# Antibody side chains at the surface of a CinA domain

The target, a CinA C-terminal domain-containing protein from Pseudomonadota, posed a mixed chemical problem. Its site combined acidic and basic side chains, exposed backbone and nonpolar proline rings, much of this on loops. A binder covering such a surface has to replace the hydrogen bonds that polar groups make with water while also fitting the nonpolar patches between them.

Target sequence: MPDLAFVPGDGNPVTPLERRVIATLAGQGLTVATAESCTAGLIAARLAEVPGSSRVLDRGWIVYANQGKCDELGVSPRVLEQHGAVSRAVVEAMALGALHKSRVDRAVAVTGIAGPGGGAPGKPVGTVWLAVAEEPSPVRCFKLQLSGQRNANRWIASQWGLRLLLDPQGAGSVGP

Starting antibody Fv: VH: QVQLVQSGAEVKKPGASVKVSCKASGYTFTSYWMHWVRQAPGQGLEWIGKINPDRGQAHFNQKFEDRATLTVDRSTSTVYMELSSLRSEDTAVYYCAKTSKSVEAYWGQGTTVTVSS VL: DIQMTQSPSSLSASVGDRVTITCRTSGNINNNLAWYQQKPGKAPKLLIYNANKLEDAVPSRFSGSGSGTDYTLTISSLQPEDFATYYCQHSTNGKATFGGGTKVEIK

A model of the two together, with the target as the first chain:
Amino acid sequence: MPDLAFVPGDGNPVTPLERRVIATLAGQGLTVATAESCTAGLIAARLAEVPGSSRVLDRGWIVYANQGKCDELGVSPRVLEQHGAVSRAVVEAMALGALHKSRVDRAVAVTGIAGPGGGAPGKPVGTVWLAVAEEPSPVRCFKLQLSGQRNANRWIASQWGLRLLLDPQGAGSVGP
Amino acid sequence: QVQLVQSGAEVKKPGASVKVSCKASGYTFTSYWMHWVRQAPGQGLEWIGKINPDRGQAHFNQKFEDRATLTVDRSTSTVYMELSSLRSEDTAVYYCAKTSKSVEAYWGQGTTVTVSS
Amino acid sequence: DIQMTQSPSSLSASVGDRVTITCRTSGNINNNLAWYQQKPGKAPKLLIYNANKLEDAVPSRFSGSGSGTDYTLTISSLQPEDFATYYCQHSTNGKATFGGGTKVEIK
Repeated sequence: MPDLAFVPGDGNPVTPLERRVIATLAGQGLTVATAESCTAGLIAARLAEVPGSSRVLDRGWIVYANQGKCDELGVSPRVLEQHGAVSRAVVEAMALGALHKSRVDRAVAVTGIAGPGGGAPGKPVGTVWLAVAEEPSPVRCFKLQLSGQRNANRWIASQWGLRLLLDPQGAGSVGP
Repeated sequence: QVQLVQSGAEVKKPGASVKVSCKASGYTFTSYWMHWVRQAPGQGLEWIGKINPDRGQAHFNQKFEDRATLTVDRSTSTVYMELSSLRSEDTAVYYCAKTSKSVEAYWGQGTTVTVSS
Repeated sequence: DIQMTQSPSSLSASVGDRVTITCRTSGNINNNLAWYQQKPGKAPKLLIYNANKLEDAVPSRFSGSGSGTDYTLTISSLQPEDFATYYCQHSTNGKATFGGGTKVEIK
């Protein structure tokens, strides 16, 4: 019965961050796209809970498998082989692919190791890369090391994704 | 091969308007914003604005918001920059530019606009 | 708005010299900075993006460094083809600003 206890309809509470992202970007006339691996659509879903989000959120990709990253967002198979899916090079390519294929103002990408398994030397469980792309700015990439359980890590990663959509320049100076 | 080919030099009187074209080839035209940058004689680079060729939406440097217009003709893969109410200080070389990794990397040859009495 | 100060405005140097050009900003731009080279009568050419990433086909003698509000372009051994004007650029909210430029002249 615990796996049936949650009934969709009121989902997770809309936080002030989602409302700020939608209100701010809608007020600026900006559209966004998401490219999500480990968060698997959570950034887009959180945005969609806000009334009026269709003025801002254009689309999102869930590119969980490496082949999905290649096929949908044009990530180079060579880059994936050389750097792995959880890397600066891959998250940068995901954000650029999303930006240019959706033709929006701003795109955010996220890939990471939410756990409990999947860690490796140099990429322990909780390693997450994010990127934000908006012309003519260079793509900005961020590395997180998260210490929570799987779904806590996915939630915190989505918080940072939302923060980068709100303020691509200030995300490194103000924290989660 | 990415190419951006601009229209020829223009000579205008103060108060007139000028419309510069930039024809793109060698990439998916609608996937990238087209940027405009100018350079007055002996001066630095000045970003004018950008246009989304897919949606026609433009964003401008505040300095130009009242005088600049960007438009697109998708059928010819061409962007147009129009600057109205010309003054002598608008004399400059005007460039269109496309990004490589979200930063301007491919530039047109430039269009000289001269505003003189 | 973030203001940029590029220095020096010009310098004279010889082939083989190490050249350093700085760009300072009024606020933290978190490595959102590019460097361009421009030769007379030509369009700008991108050299460096993200403060320190070399654009494809750009010689390794070019490098970018810095963080926060202070950024540097370095040419480790100046070549004849490097005599040009150099510009830094940053952007905020999808809008760009260029620095004032640094002209590198042959001594």

Binder residues carry the prefix H: (heavy chain) or L: (light chain), and residues without a prefix belong to the target. Numbering is sequential along each chain. All structures and binding effects described here were computed, and it would take experiments to confirm them. Each mutant was built on and compared with the template, the best design up to that point.

## 1. L:Q89V

L:Q89V ranked far worse than the starting design. The glutamine, in CDR-L3, had only grazed P136, and the mutant could not be placed reliably on the target. So slight a contact did not explain the loss, though the glutamine may have supported the binder's own loops.

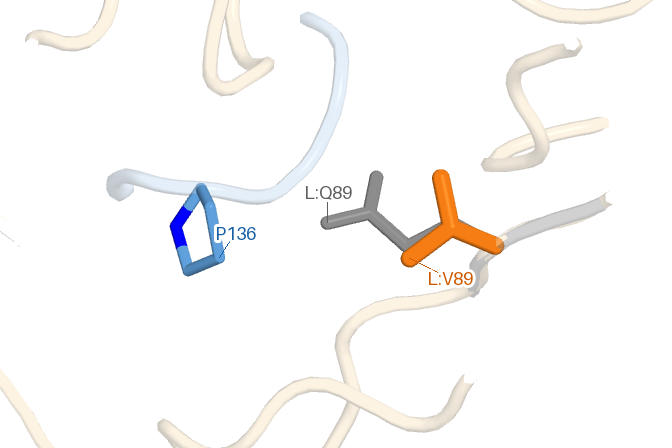
L:Q89V near P136, overlaid on the template's pose, with the old side chain gray, the new one orange and the target blue. Throughout, dashed lines are the polar contacts of just the one model drawn; some don't hold up in repeat predictions, and the text doesn't count them.

## 2. H:Y32T

H:Y32T was predicted to bind much more weakly. In CDR-H1, the tyrosine had rested against the target's helical residue H100, whereas threonine gave no dependable model of the complex. A short, branched side chain probably could not replace the broad face of the ring.

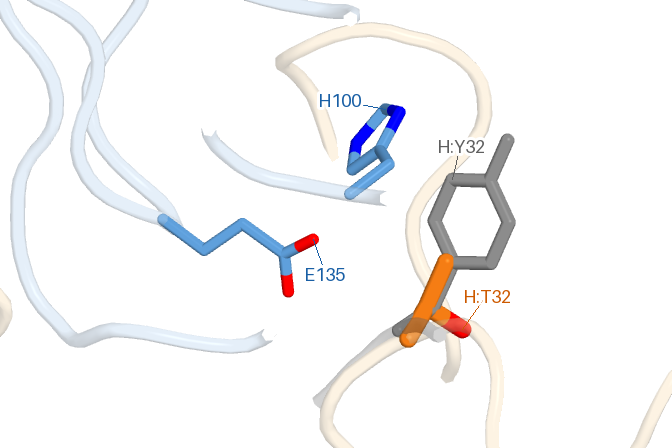
H:Y32T with target residues H100 and E135.

## 3. L:S91Y

L:S91Y came out far behind in the prediction. This CDR-L3 serine had nestled against P136 and S137, hydrogen bonding to both the backbone and side chain of S137. With tyrosine the binding mode became uncertain, suggesting that there was no room for a ring.

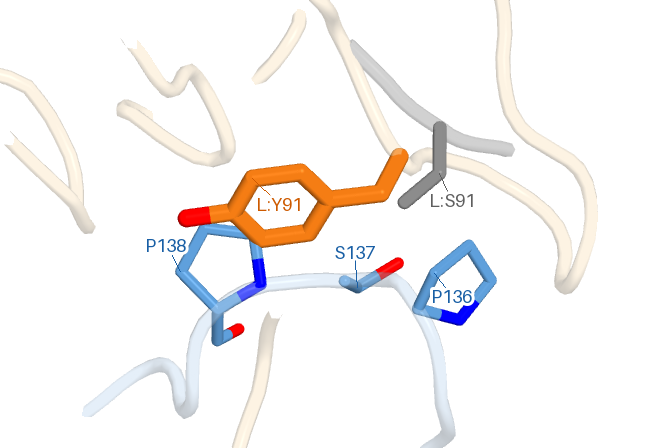
L:S91Y overlaid on the template's pose, beside P136, S137 and P138.

## 4. H:D54Y

H:D54Y ranked better and became the template. The CDR-H2 aspartate had lain against R103 and formed a salt bridge with it. Tyrosine kept the packing without the charge pair, and H:S102 gained a backbone-to-backbone hydrogen bond with S137. An aromatic face can suit arginine's flat guanidinium group, and here it may have been worth more than a salt bridge competing with water.

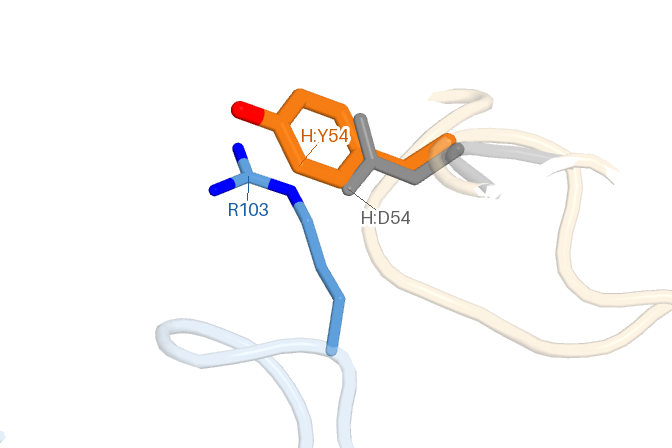
H:D54Y beside target residue R103.

## 5. L:E55Q

L:E55Q was expected to help and was carried forward. Neither residue at this CDR-L2 position made lasting contact with the target. Elsewhere, H:K101 settled against the target's L96 and H:S102 bonded to the E134 backbone, while L:S91 lost a hydrogen bond to S137. The benefit seemed indirect, perhaps because removing the charge let CDR-H3 adjust.

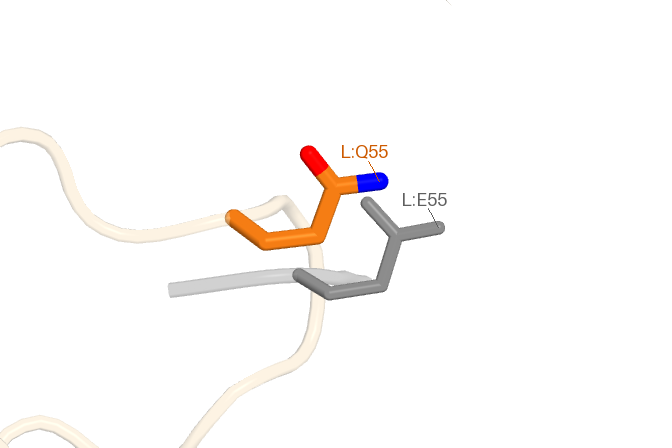
L:E55Q, with no target residue near enough to be drawn.

## 6. H:T99Y

H:T99Y was inferior by the score. The CDR-H3 threonine had touched E135 and hydrogen bonded to it, but tyrosine leaned on P136 instead. Hydrogen bonds from H:S31 to H100 and from the H:W33 backbone to E135 disappeared, as did the contact of H:K101 with L96. The larger ring probably disturbed the fit around E135.

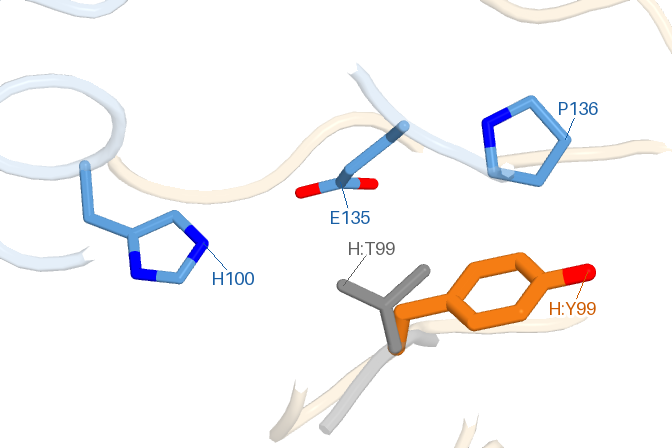
H:T99Y with target residues H100, E135 and P136.

## 7. H:V103A

H:V103A was expected to hurt badly. Valine, also in CDR-H3, had packed against P138, while alanine merely brushed P136. New contacts formed between H:T99 and P136 and between L:N30 and R140, but H:K101 left L96, and the bonds from H:W33 to E135 and H:S102 to E134 were lost. Valine's methyl groups likely both covered the proline and steadied the loop.

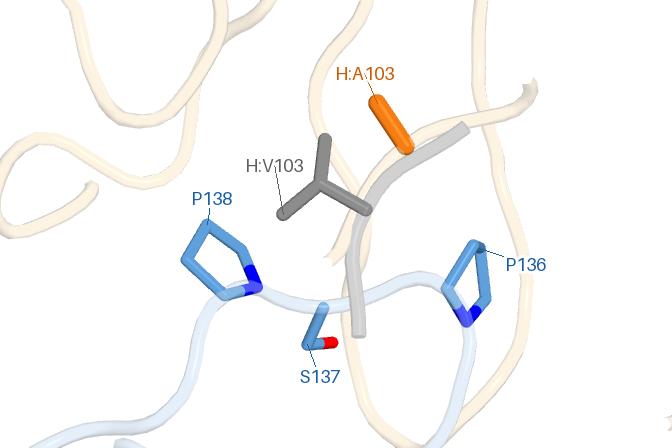
H:V103A beside P136, S137 and P138.

## 8. H:R55G

The H:R55G mutant ranked far worse. From CDR-H2, arginine had formed a salt bridge with D58 and hydrogen bonds to the backbone of S102 and R103. Glycine yielded no trustworthy complex, so those interactions apparently outweighed any repulsion from nearby R59. Glycine may also have loosened the loop.

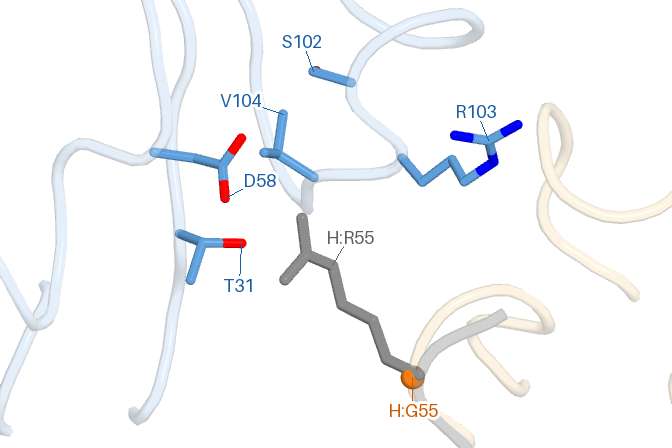
H:R55G overlaid on the template's pose, with T31, D58, S102, R103 and V104.

## 9. H:Q57S + H:E104L

H:Q57S + H:E104L came out ahead in the prediction, and both mutations entered the template. In CDR-H2, serine gave up glutamine's hydrogen bond to the G29 backbone. In CDR-H3, leucine lay against P136 as glutamate had. H:T99 also gained contact with P136, while H:S102 lost its bond to E134. A nonpolar partner plausibly suited the proline better than a carboxylate, but neither mutation was tested alone.

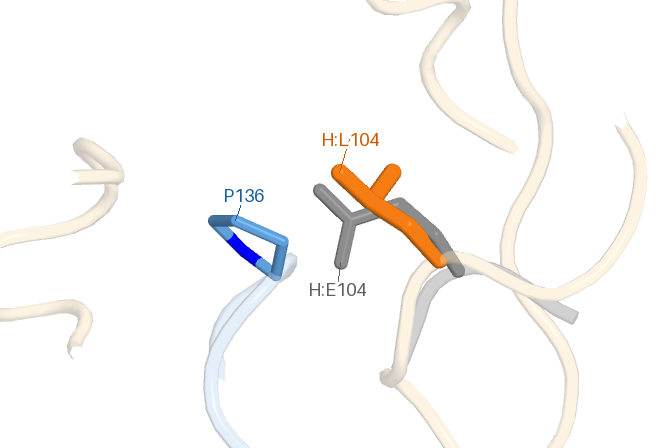
H:E104L beside target residue P136.

## 10. H:W33F

H:W33F ranked about level with the template and was not kept. Phenylalanine preserved this CDR-H1 position's packing against D105 and E135 but, lacking the indole NH, lost the hydrogen bond to the V104 backbone. The H:S31 backbone gained a bond to H100. Aromatic packing therefore seemed to be tryptophan's main contribution.

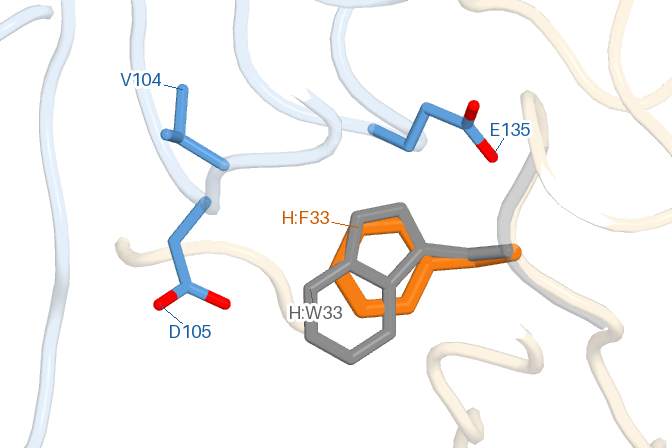
H:W33F with V104, D105 and E135.

## 11. L:N30Y + L:N32D

Much weaker binding was predicted for L:N30Y + L:N32D. In CDR-L1, tyrosine traded hydrogen bonds with R140 and Q169 for packing against those residues and A171. Aspartate retained the contacts with S137, P138 and R140 but lost the bond to Q169. Neutral amides, which both donate and accept hydrogen bonds, may have suited this edge better, although the loss could not be assigned to either mutation.

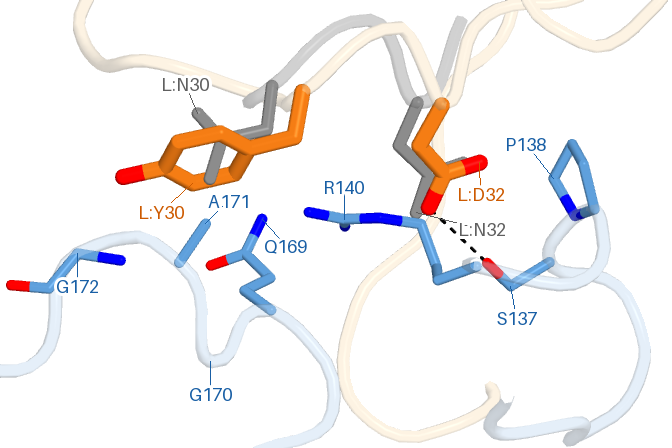
L:N30Y + L:N32D with S137, P138, R140 and Q169 through G172.

## 12. H:S31D

H:S31D left the prediction essentially unchanged, so the template kept its CDR-H1 serine. Aspartate still touched H100, but exchanged a hydrogen bond to its backbone for a salt bridge with R103. H:K101 also lost contact with L96. The gain and losses appeared to cancel.

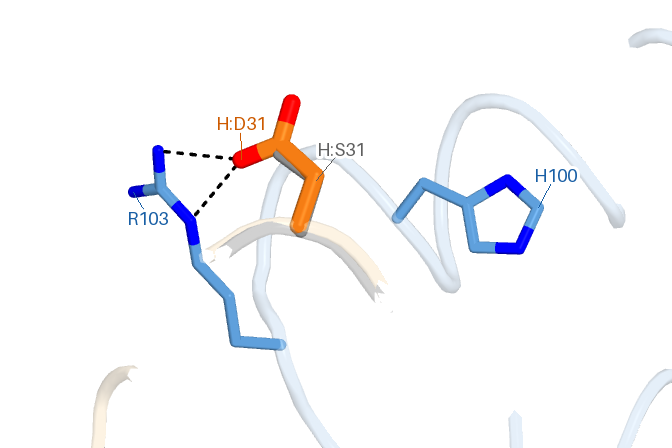
H:S31D with target residues H100 and R103.

## 13. L:G94T

L:G94T came out behind in the prediction. The CDR-L3 glycine had skimmed E134, E135 and P136, whereas threonine held no persistent contact. New polar links joined H:T30 to R103, H:K50 to E134 and L:S91 to P136, but H:R55 lost its interactions with D58 and S102 and its proximity to R59. These distant changes suggested that the added bulk shifted the whole binder.

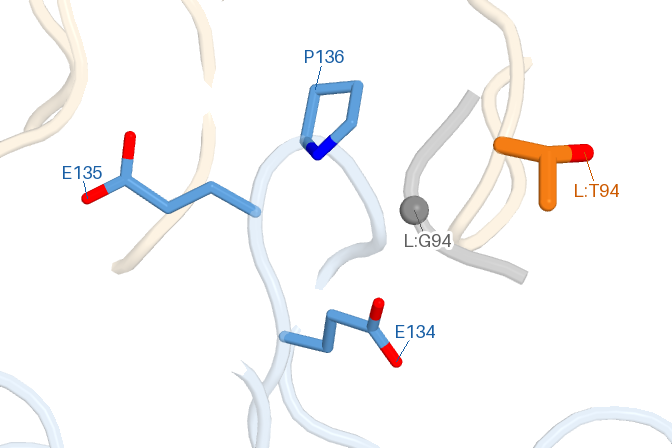
L:G94T beside E134, E135 and P136.

## 14. H:T99K

By the score, H:T99K was far inferior. Threonine had hydrogen bonded to E135 and fitted against both it and P136, while lysine produced no convincing placement. Although lysine can pair with glutamate, it was probably too large here, as tyrosine had seemed to be.

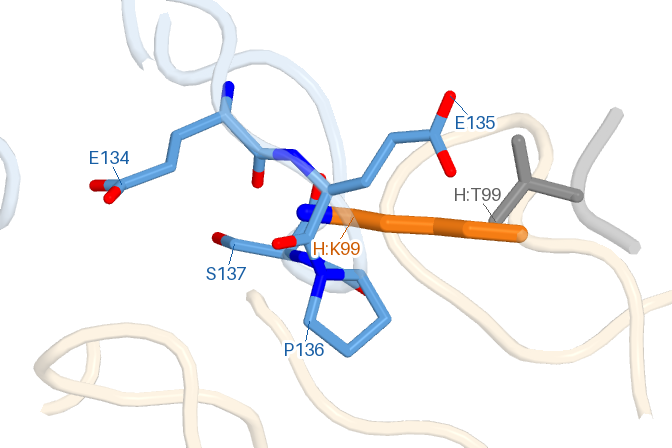
H:T99K overlaid on the template's pose, with E134 through S137.

## 15. H:N52W

H:N52W was expected to hurt severely. The CDR-H2 asparagine had hydrogen bonded to the R103 backbone, and with tryptophan no reliable bound arrangement emerged. The bulky indole likely prevented a close approach to that backbone.

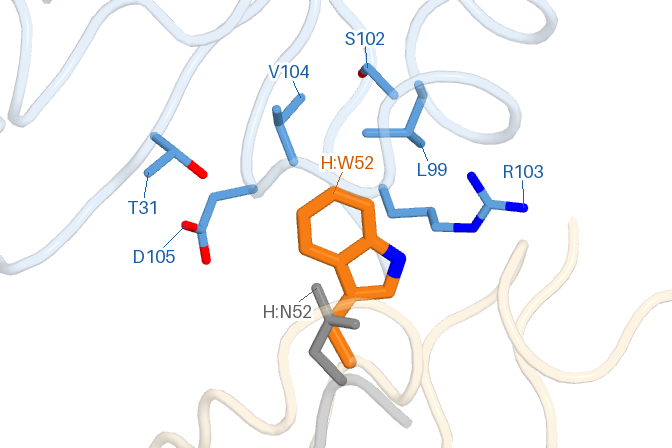
H:N52W overlaid on the template's pose, with target residues T31, L99 and S102 through D105.

## What the predictions favored

The best design was mutant 9, carrying H:D54Y + H:Q57S + H:E104L + L:E55Q. It ranked far better than the start, and its interface was modelled with confidence.

Final sequences: VH: QVQLVQSGAEVKKPGASVKVSCKASGYTFTSYWMHWVRQAPGQGLEWIGKINPYRGSAHFNQKFEDRATLTVDRSTSTVYMELSSLRSEDTAVYYCAKTSKSVLAYWGQGTTVTVSS VL: DIQMTQSPSSLSASVGDRVTITCRTSGNINNNLAWYQQKPGKAPKLLIYNANKLQDAVPSRFSGSGSGTDYTLTISSLQPEDFATYYCQHSTNGKATFGGGTKVEIK

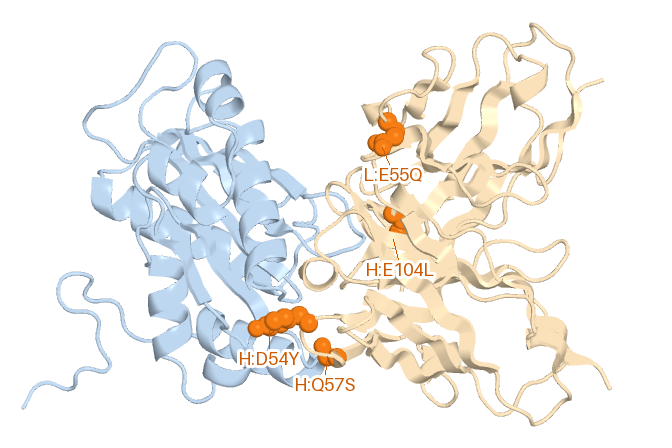
The final complex, with the target pale blue, the binder pale orange and the side chains changed from the start as orange spheres.

Around the target loop from E134 to P138, the predictions favored small residues at H:T99, L:S91 and L:G94, with nonpolar cover for the prolines from H:V103 and, less certainly, H:L104. At the neighboring edge, they favored keeping the amide pair L:N30 and L:N32 near R140 and Q169.

Along the target stretch from H100 to D105, they favored aromatic rings at H:Y32 and H:Y54, and accepted either tryptophan or phenylalanine at H:33. Compact H:N52 bonded to the backbone there, as did H:R55, which also paired with D58.

The predictions argued against enlarging the small, closely fitted residues, trimming H:Y32, H:R55 or H:V103, or replacing L:Q89 with valine. Every improved mutant had lost an acidic side chain, and the salt bridge added by H:S31D brought no net gain. Overall, close fit and well-placed hydrogen bonds appeared to matter more at this site than additional charge pairs.